Researcher: The target is a fungal EthD domain-containing protein, and the site spans a helical stretch and neighbouring strands and loops. The binder is a nanobody.

Target: MSITLTFLYPNDADATHDLEYYKNFHMPLMQKHWAKYGLKRWTVSELLPNTDGSPVPYVFYGVIELESAEQLQAAFADAAGDEMANDVKNYTSVKPAVLVGKIVRDVQL

Starting nanobody: QLQLVESGGGLVQAGGSMRLSCAASRNILADEIGWHRQAPGKQRELVAMILIDTTDYADSVKGRFTISRDNTKNTVYLQMNSLKVEDTAVYYCAARLLLDRETYWGQGTQVTVSS

Predicted starting complex, target first:
């Protein structure tokens, strides 16, 4: 059963974020290390401004899809994760919110 | 900060059963949670781990120990059956956080299996 990881980067007043680094360096670094663990796809989305001017709660988010929870567990065990964890400071000053999901329906159009 | 508090240890006769609990100070559904043990004079070893609905066990406990969790209580359990004297150890709950890969440890709980 496929697993999604969603990383949401908060729109806090004192936070700094570097979307270009995240999408062009950090996420490719994740792909390099996690491709062997059933990585199916990943995306990076920037939240667009609200039309009414209200603040968005997050500035951008990444979504990672893996084939199984077993492969996620194996990815956690891999020491290559140290390199990915050490890279976080290069693109954000705050910890993202992390959501773990199971894909319960998957429809190809 | 994540805090982990183990409970449920004590003295048990060989062949008996015991259930350990690890209460977390927050939701740990997205974290890798494990039980480790350290017998006198030995290195700490992984006993069981759970991530989402995936579990893994050391060969020495497979079929006798079961890791599980109650998401409504932020608690992970280790059910230990058919206990042997060699299972005597301090048992530690540990969590590895996805983002920082640091391991957070509980204080440990003593399990003593008497013959």
């Amino acid at each position: 059963m496929s697993i999604t990881l969603t990383f949401l980067y908060p729109n806090d007043a004192d936070a700094t974020h570097d979307l270009e680094y995240y999408k062009n360096f950090h996420m490719p670094l994740m792909q390099k290390h996690w491709a062997k663990y059933g990585l199916k796809r990943w995306t990076v989305s920037e939240l667009l401004p609200n039309t009414d001017g209200s603040p968005v709660p997050y500035v951008f988010y990444g979504v990672i899809e893996l084939e199984s929870a077993e492969q996620l567990q194996a990815a956690f065990a891999d020491a290559a994760g140290d390199e990915m964890a050490n890279d976080v400071k290069n693109y954000t000053s705050v910890k993202p919110a992390v959501l773990v999901g199971k894909i319960v329906r998957d429809v190809q159009l | 900060q994540l805090q982990l508090v183990e409970s449920g240890g004590g003295l048990v006769q060989a062949g008996g059963s015991m259930r350990l609990s690890c209460a977390a100070s927050r939701n740990i559904l997205a974290d890798e949670i494990g039980w480790h043990r350290q017998a006198p004079g030995k290195q700490r070893e992984l006993v069981a781990m759970i991530l989402i609905d995936t579990t893994d066990y050391a060969d020495s406990v497979k079929g006798r120990f079961t890791i599980s969790r109650d998401n409504t209580k932020n608690t992970v359990y280790l059910q230990m059956n058919s206990l042997k004297v060699e299972d005597t150890a301090v048992y530690y709950c540990a969590a590895r956080l996805l983002l920082d890969r640091e391991t957070y440890w509980g204080q440990g709980t003593q399990v003593t299996v008497s013959s």

Modeller: Every structure and binding outcome here is a computed prediction, not a measurement. Numbering is sequential along each chain, rather than by antibody convention. Each trial mutates the reference, meaning the best design so far.

Researcher: L51I in CDR2 with L98R in CDR3 would impair recognition. True?

Modeller: True, predicted recognition suffers, so the start remains the reference. Neither design has a reliable placement on the target, so contacts cannot explain it.

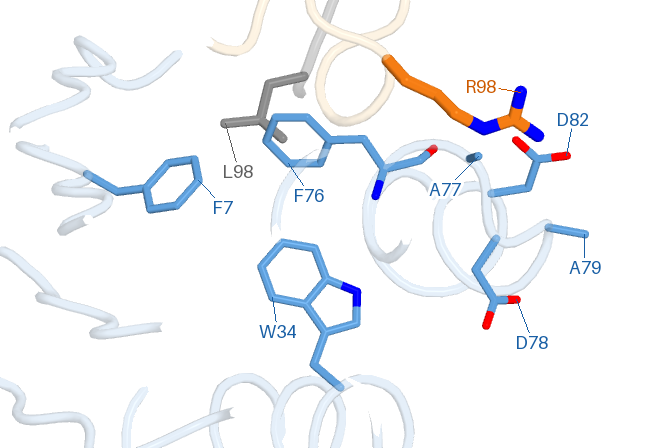
L98R near target Phe7, Phe76 and Asp82, with the old side chain gray, the new orange and target residues blue. In every panel, a dashed line is a polar contact in that particular model; only those that persist from model to model count as bonds in the text.

Researcher: What verdict would you give R96E with R101E, both in CDR3?

Modeller: Unfavourable; computed binding goes down. Both positive charges become negative, but without a dependable pose any electrostatic explanation is tentative.

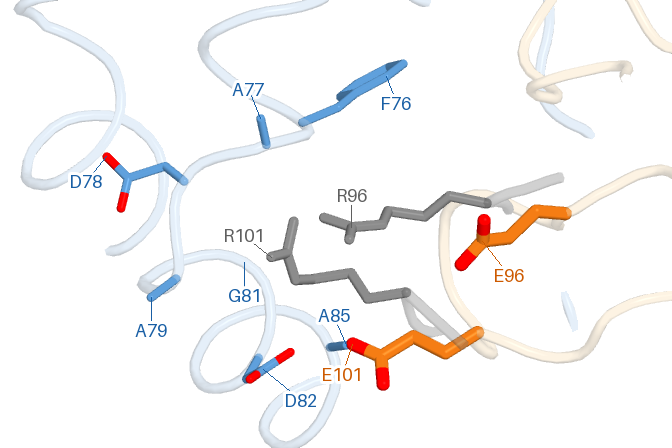
R96E and R101E near target Phe76, Asp78 and Asp82.

Researcher: Does L51T push affinity up or down?

Modeller: Down, as modelled. Threonine offers less hydrophobic surface than leucine, though the placement is too uncertain to establish a cause.

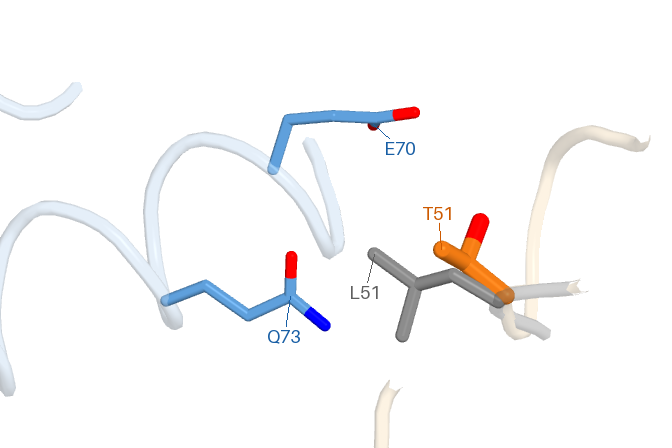
L51T near target Glu70 and Gln73, with the reference overlaid on the variant's pose.

Researcher: Sort I52E in CDR2 with R101L: stronger binder, weaker binder, or no change?

Modeller: A weaker binder is predicted. The pair adds a negative charge and removes a positive one, with no trustworthy contacts to interpret.

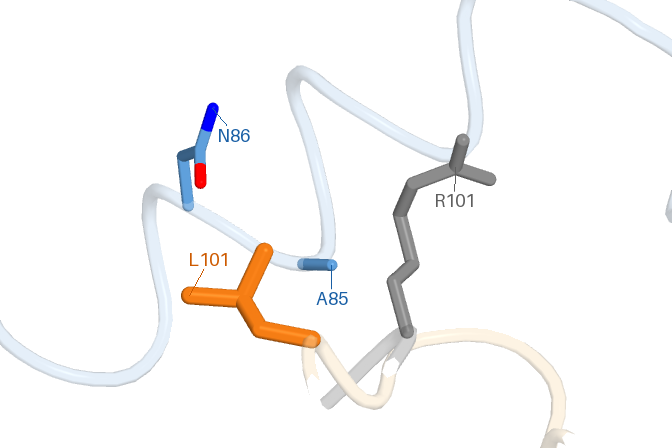
R101L near target Ala85 and Asn86, with the reference overlaid on the variant's pose.

Researcher: Is L51H with CDR3's L99F worth pursuing?

Modeller: No, it is expected to bind worse. Rings replace both leucines, but how they fit is unresolved.

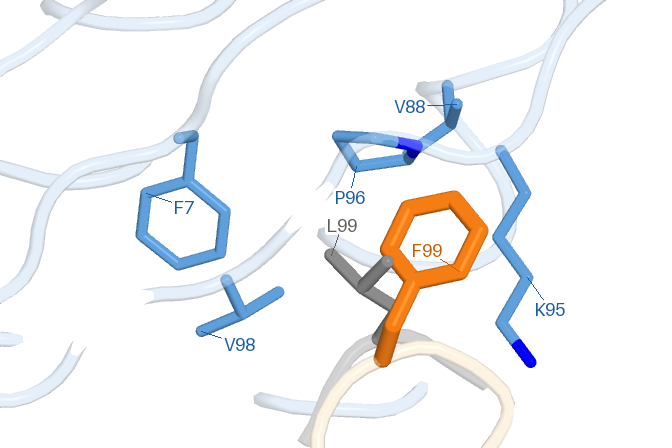
L99F near target Phe7, Lys95, Pro96 and Val98.

Researcher: Does CDR2's M49F with R101E leave affinity intact?

Modeller: No, predicted affinity drops, and the pose stays uncertain. Each variant replacing binder Arg101 so far fares worse, though always alongside another mutation.

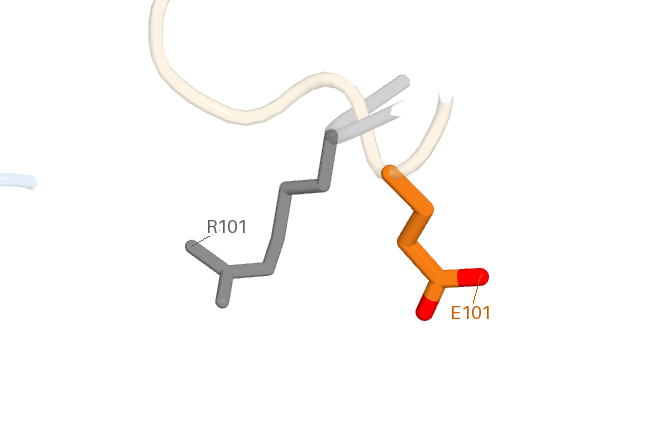
R101E, with the reference overlaid on the variant's pose and no target residues drawn.

Researcher: L51W with T54K, both in CDR2, would impair recognition. True?

Modeller: True, in the prediction. Both side chains grow, but no reliable pose shows whether they crowd the target. The start is still the reference.

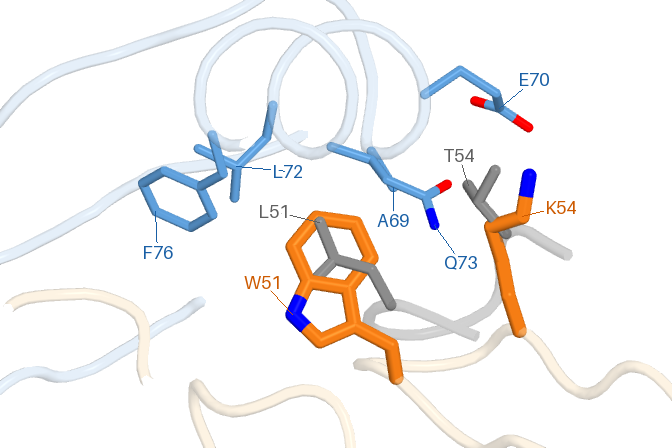
L51W and T54K near target Ala69, Glu70, Gln73 and Phe76.

Researcher: What is your verdict on T54A?

Modeller: Thr54 has no dependable contacts to compare. The verdict is favourable; predicted binding goes up, and this becomes the reference. The nanobody now takes a credible pose, with Ala54 against the target helix at Ala69, Glu70 and Gln73. A methyl group probably fits this close approach better than branched threonine.

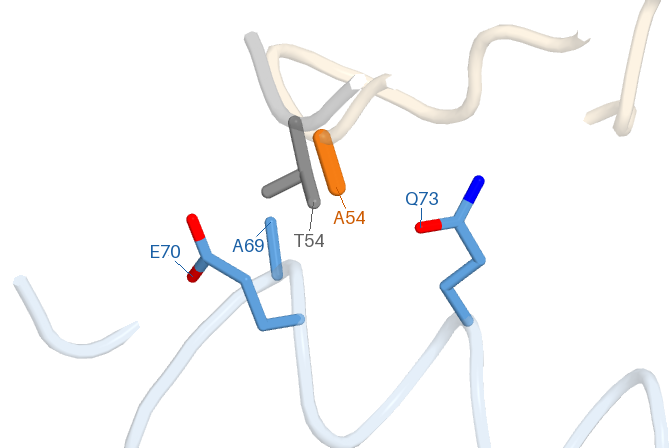
T54A near target Ala69, Glu70 and Gln73.

Researcher: Binder Ile52 touches target Ile3, Ala69 and Val100. Does I52V move affinity up or down?

Modeller: Neither direction, it seems from the prediction, so the reference stands. Val52 meets target Ala69 and Lys102. Elsewhere, binder Leu98 and Leu99 lose target Phe7, while Leu99 gains target Lys95. These shifts may roughly cancel.

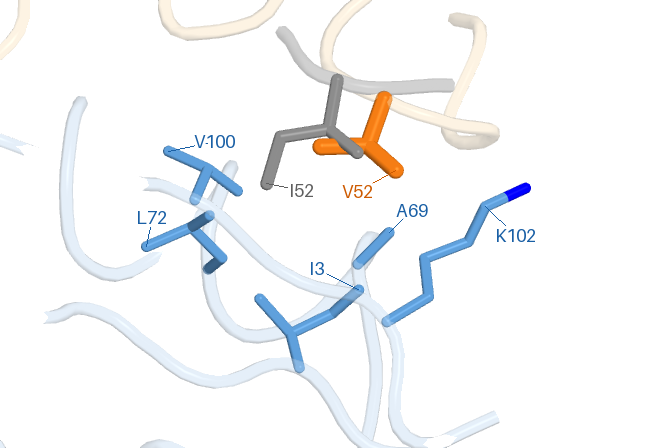
I52V near target Ile3, Ala69, Val100 and Lys102.

Researcher: Binder Ile50 only grazes target Gln73, while Ala54 rests on that helix. Is I50S with A54Q stronger, weaker or unchanged?

Modeller: Far weaker, as computed, and the pose becomes unreliable. Glutamine may crowd the helix, or serine may undermine CDR2's shape; this trial cannot separate them.

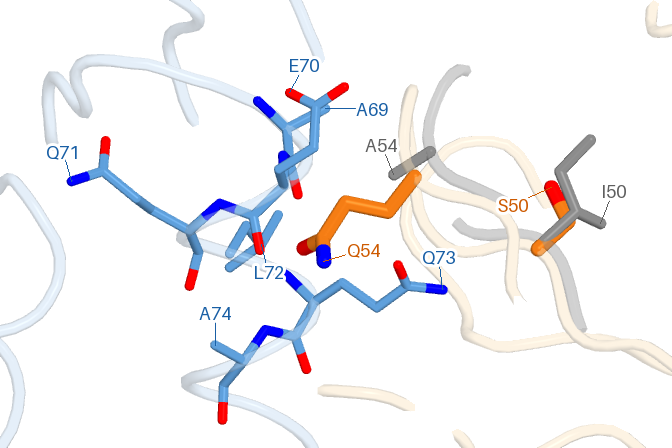
I50S and A54Q near target Ala69, Glu70 and Gln73, with the variant overlaid on the reference's pose.

Researcher: At that same helix contact, is A54M alone worth pursuing?

Modeller: No, it is predicted to bind worse, with no clear placement. Alanine now outperforms both threonine and methionine, suggesting that space here is tight.

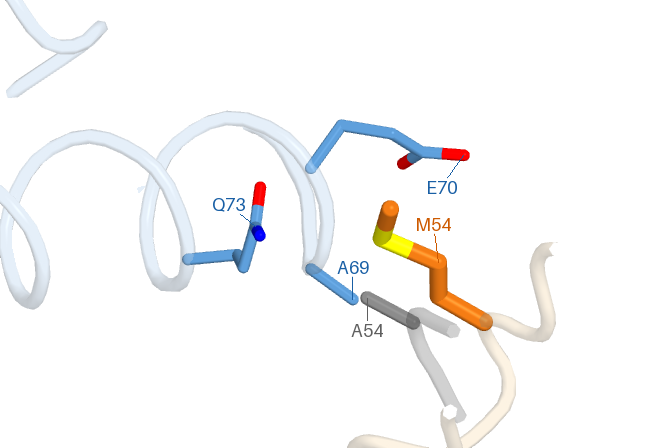
A54M near target Ala69, Glu70 and Gln73.

Researcher: Does L98E with R101M leave affinity intact?

Modeller: Binder Leu98 lies against target Leu5, Phe7 and Phe76. Binder Arg101 hydrogen-bonds to the target backbone at Phe76 and Asp78, touches Gly81, Asp82 and Ala85, and forms a salt bridge with Asp82. With both replaced, no: predicted affinity drops sharply, and no convincing pose remains. Burying glutamate among hydrophobic residues and losing arginine's polar bonds could each contribute.

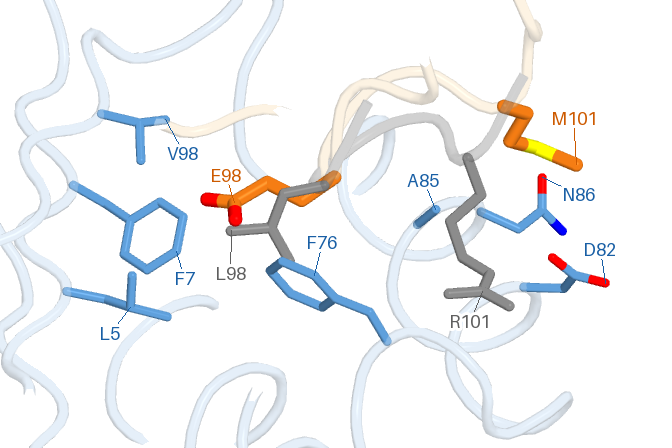
L98E and R101M near target Leu5, Phe7, Phe76 and Asp82.

Researcher: Binder Leu51 contacts target Leu72, Gln73 and Phe76, along the helix that binder Ala54 touches. L51F with A54Q would impair recognition. True?

Modeller: True, modelled recognition is impaired and the placement turns uncertain. Crowding is plausible at either position. The T54A design remains the reference.

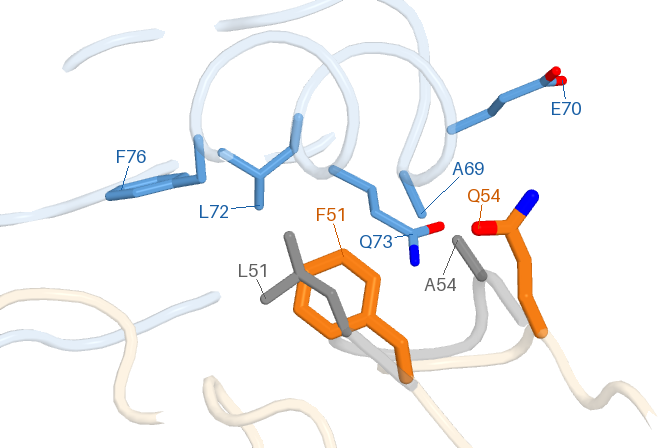
L51F and A54Q near target Ala69, Leu72, Gln73 and Phe76.

Researcher: Binder Arg96 hydrogen-bonds to target Phe76's backbone, and binder Leu98 covers target Leu5, Phe7 and Phe76. Your verdict on R96K with L98M?

Modeller: Favourable; computed binding rises, and both mutations enter the reference. Lys96 leans on target Phe76 without that hydrogen bond, while Met98 keeps leucine's partners. Slender, flexible side chains may settle better around the aromatic rings, but neither mutation can be credited alone.

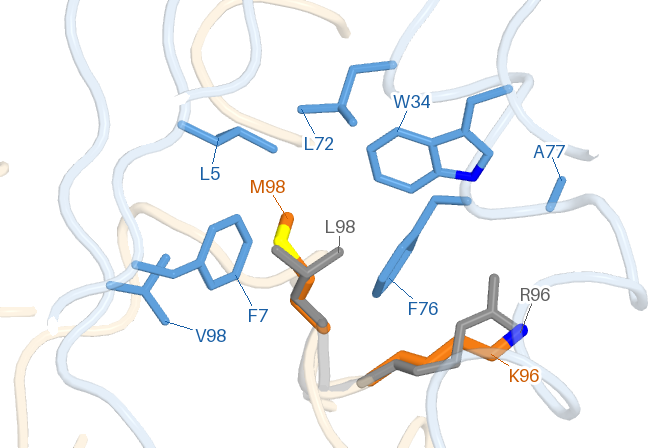
R96K and L98M near target Leu5, Phe7 and Phe76.

Researcher: Binder Ile52 now touches target Ala69 and Val100, and binder Leu99 touches target Phe7, Pro96 and Val98. Does I52V with L99V push affinity up or down?

Modeller: Up, by a large predicted margin, making this the reference. Val52 keeps only target Ala69, and Val99 sits against target Lys95, Pro96 and Val98. Binder Met98 gains target Val98, while binder Arg101 trades packing against target Asp82 for Phe76, keeping its salt bridge.

Shorter side chains may let the loops seat better. I52V alone is neutral in an earlier reference, which hints at L99V or the combination, but L99V is not tested separately.

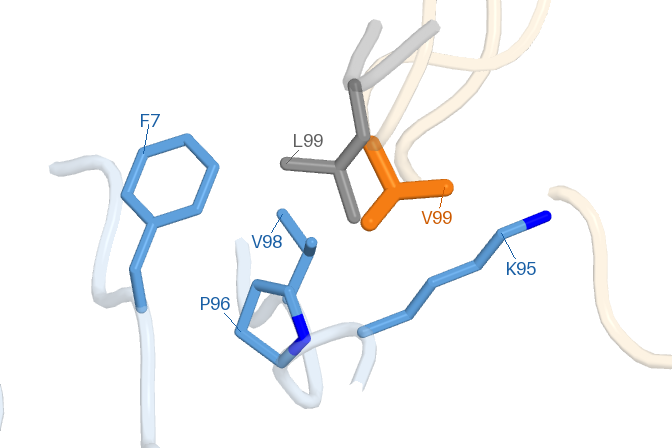
L99V near target Phe7, Lys95, Pro96 and Val98.

Researcher: Asp53 in CDR2 forms a salt bridge with target Lys102. Which bin takes D53E: stronger, weaker or no change?

Modeller: No real change is predicted, so the reference keeps Asp53. Glu53 retains the bridge and also touches target Ala69, suggesting that either acid can serve.

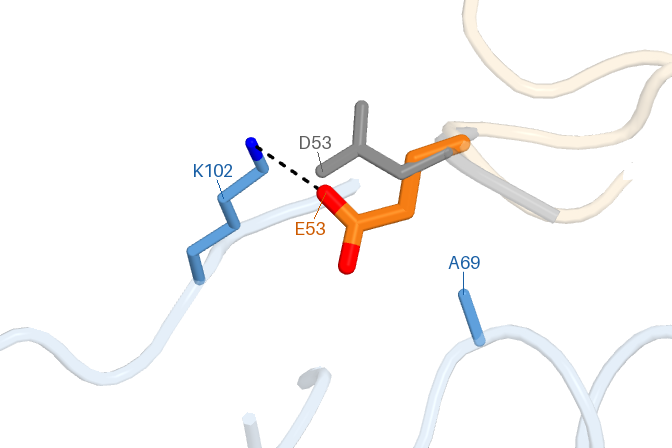
D53E near target Ala69 and Lys102.

Researcher: Which design is best overall?

Modeller: The one carrying I52V, T54A, R96K, L98M and L99V. It is predicted to bind far better than the start, with moderate confidence in its interface.

Its sequence: QLQLVESGGGLVQAGGSMRLSCAASRNILADEIGWHRQAPGKQRELVAMILVDATDYADSVKGRFTISRDNTKNTVYLQMNSLKVEDTAVYYCAAKLMVDRETYWGQGTQVTVSS

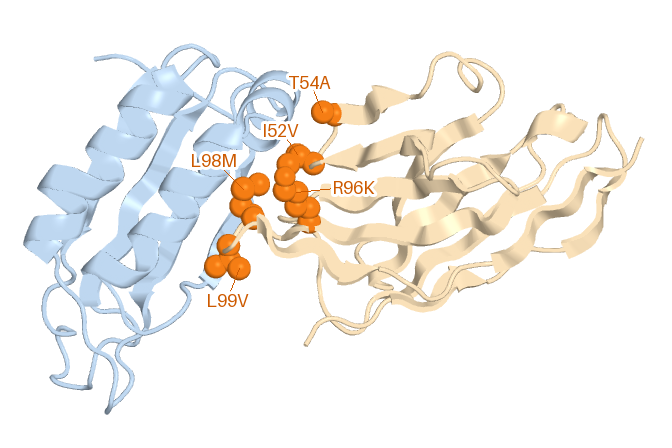
The final complex, with the target pale blue, the binder pale orange and side chains differing from the start as orange spheres.

Researcher: What does this target want from a binder?

Modeller: The predictions favour close hydrophobic packing around target Phe76, bordered by complementary charges. In CDR3, that means flexible Met98 against target Phe7, Leu72, Phe76 and Val98, Lys96 alongside target Phe76, and compact Val99 against target Lys95, Pro96 and Val98.

In CDR2, they favour tiny Ala54 against the target helix, accompanied by hydrophobic Met49, Leu51 and Val52. CDR1 adds Ala30 against target Val98 and Val100, and Glu32 against target Phe76, though neither is varied.

The salt bridges pair binder Arg101 with target Asp82, an acid at binder position 53 with target Lys102, and the unvaried binder Asp100 with target Lys95. Arg101 also hydrogen-bonds to the target backbone.

The predictions argue most directly against threonine or methionine at binder position 54 and threonine at 51. Less certainly, because the evidence comes from paired mutations, they discourage rings at 51, charge at 98 and replacing Arg101.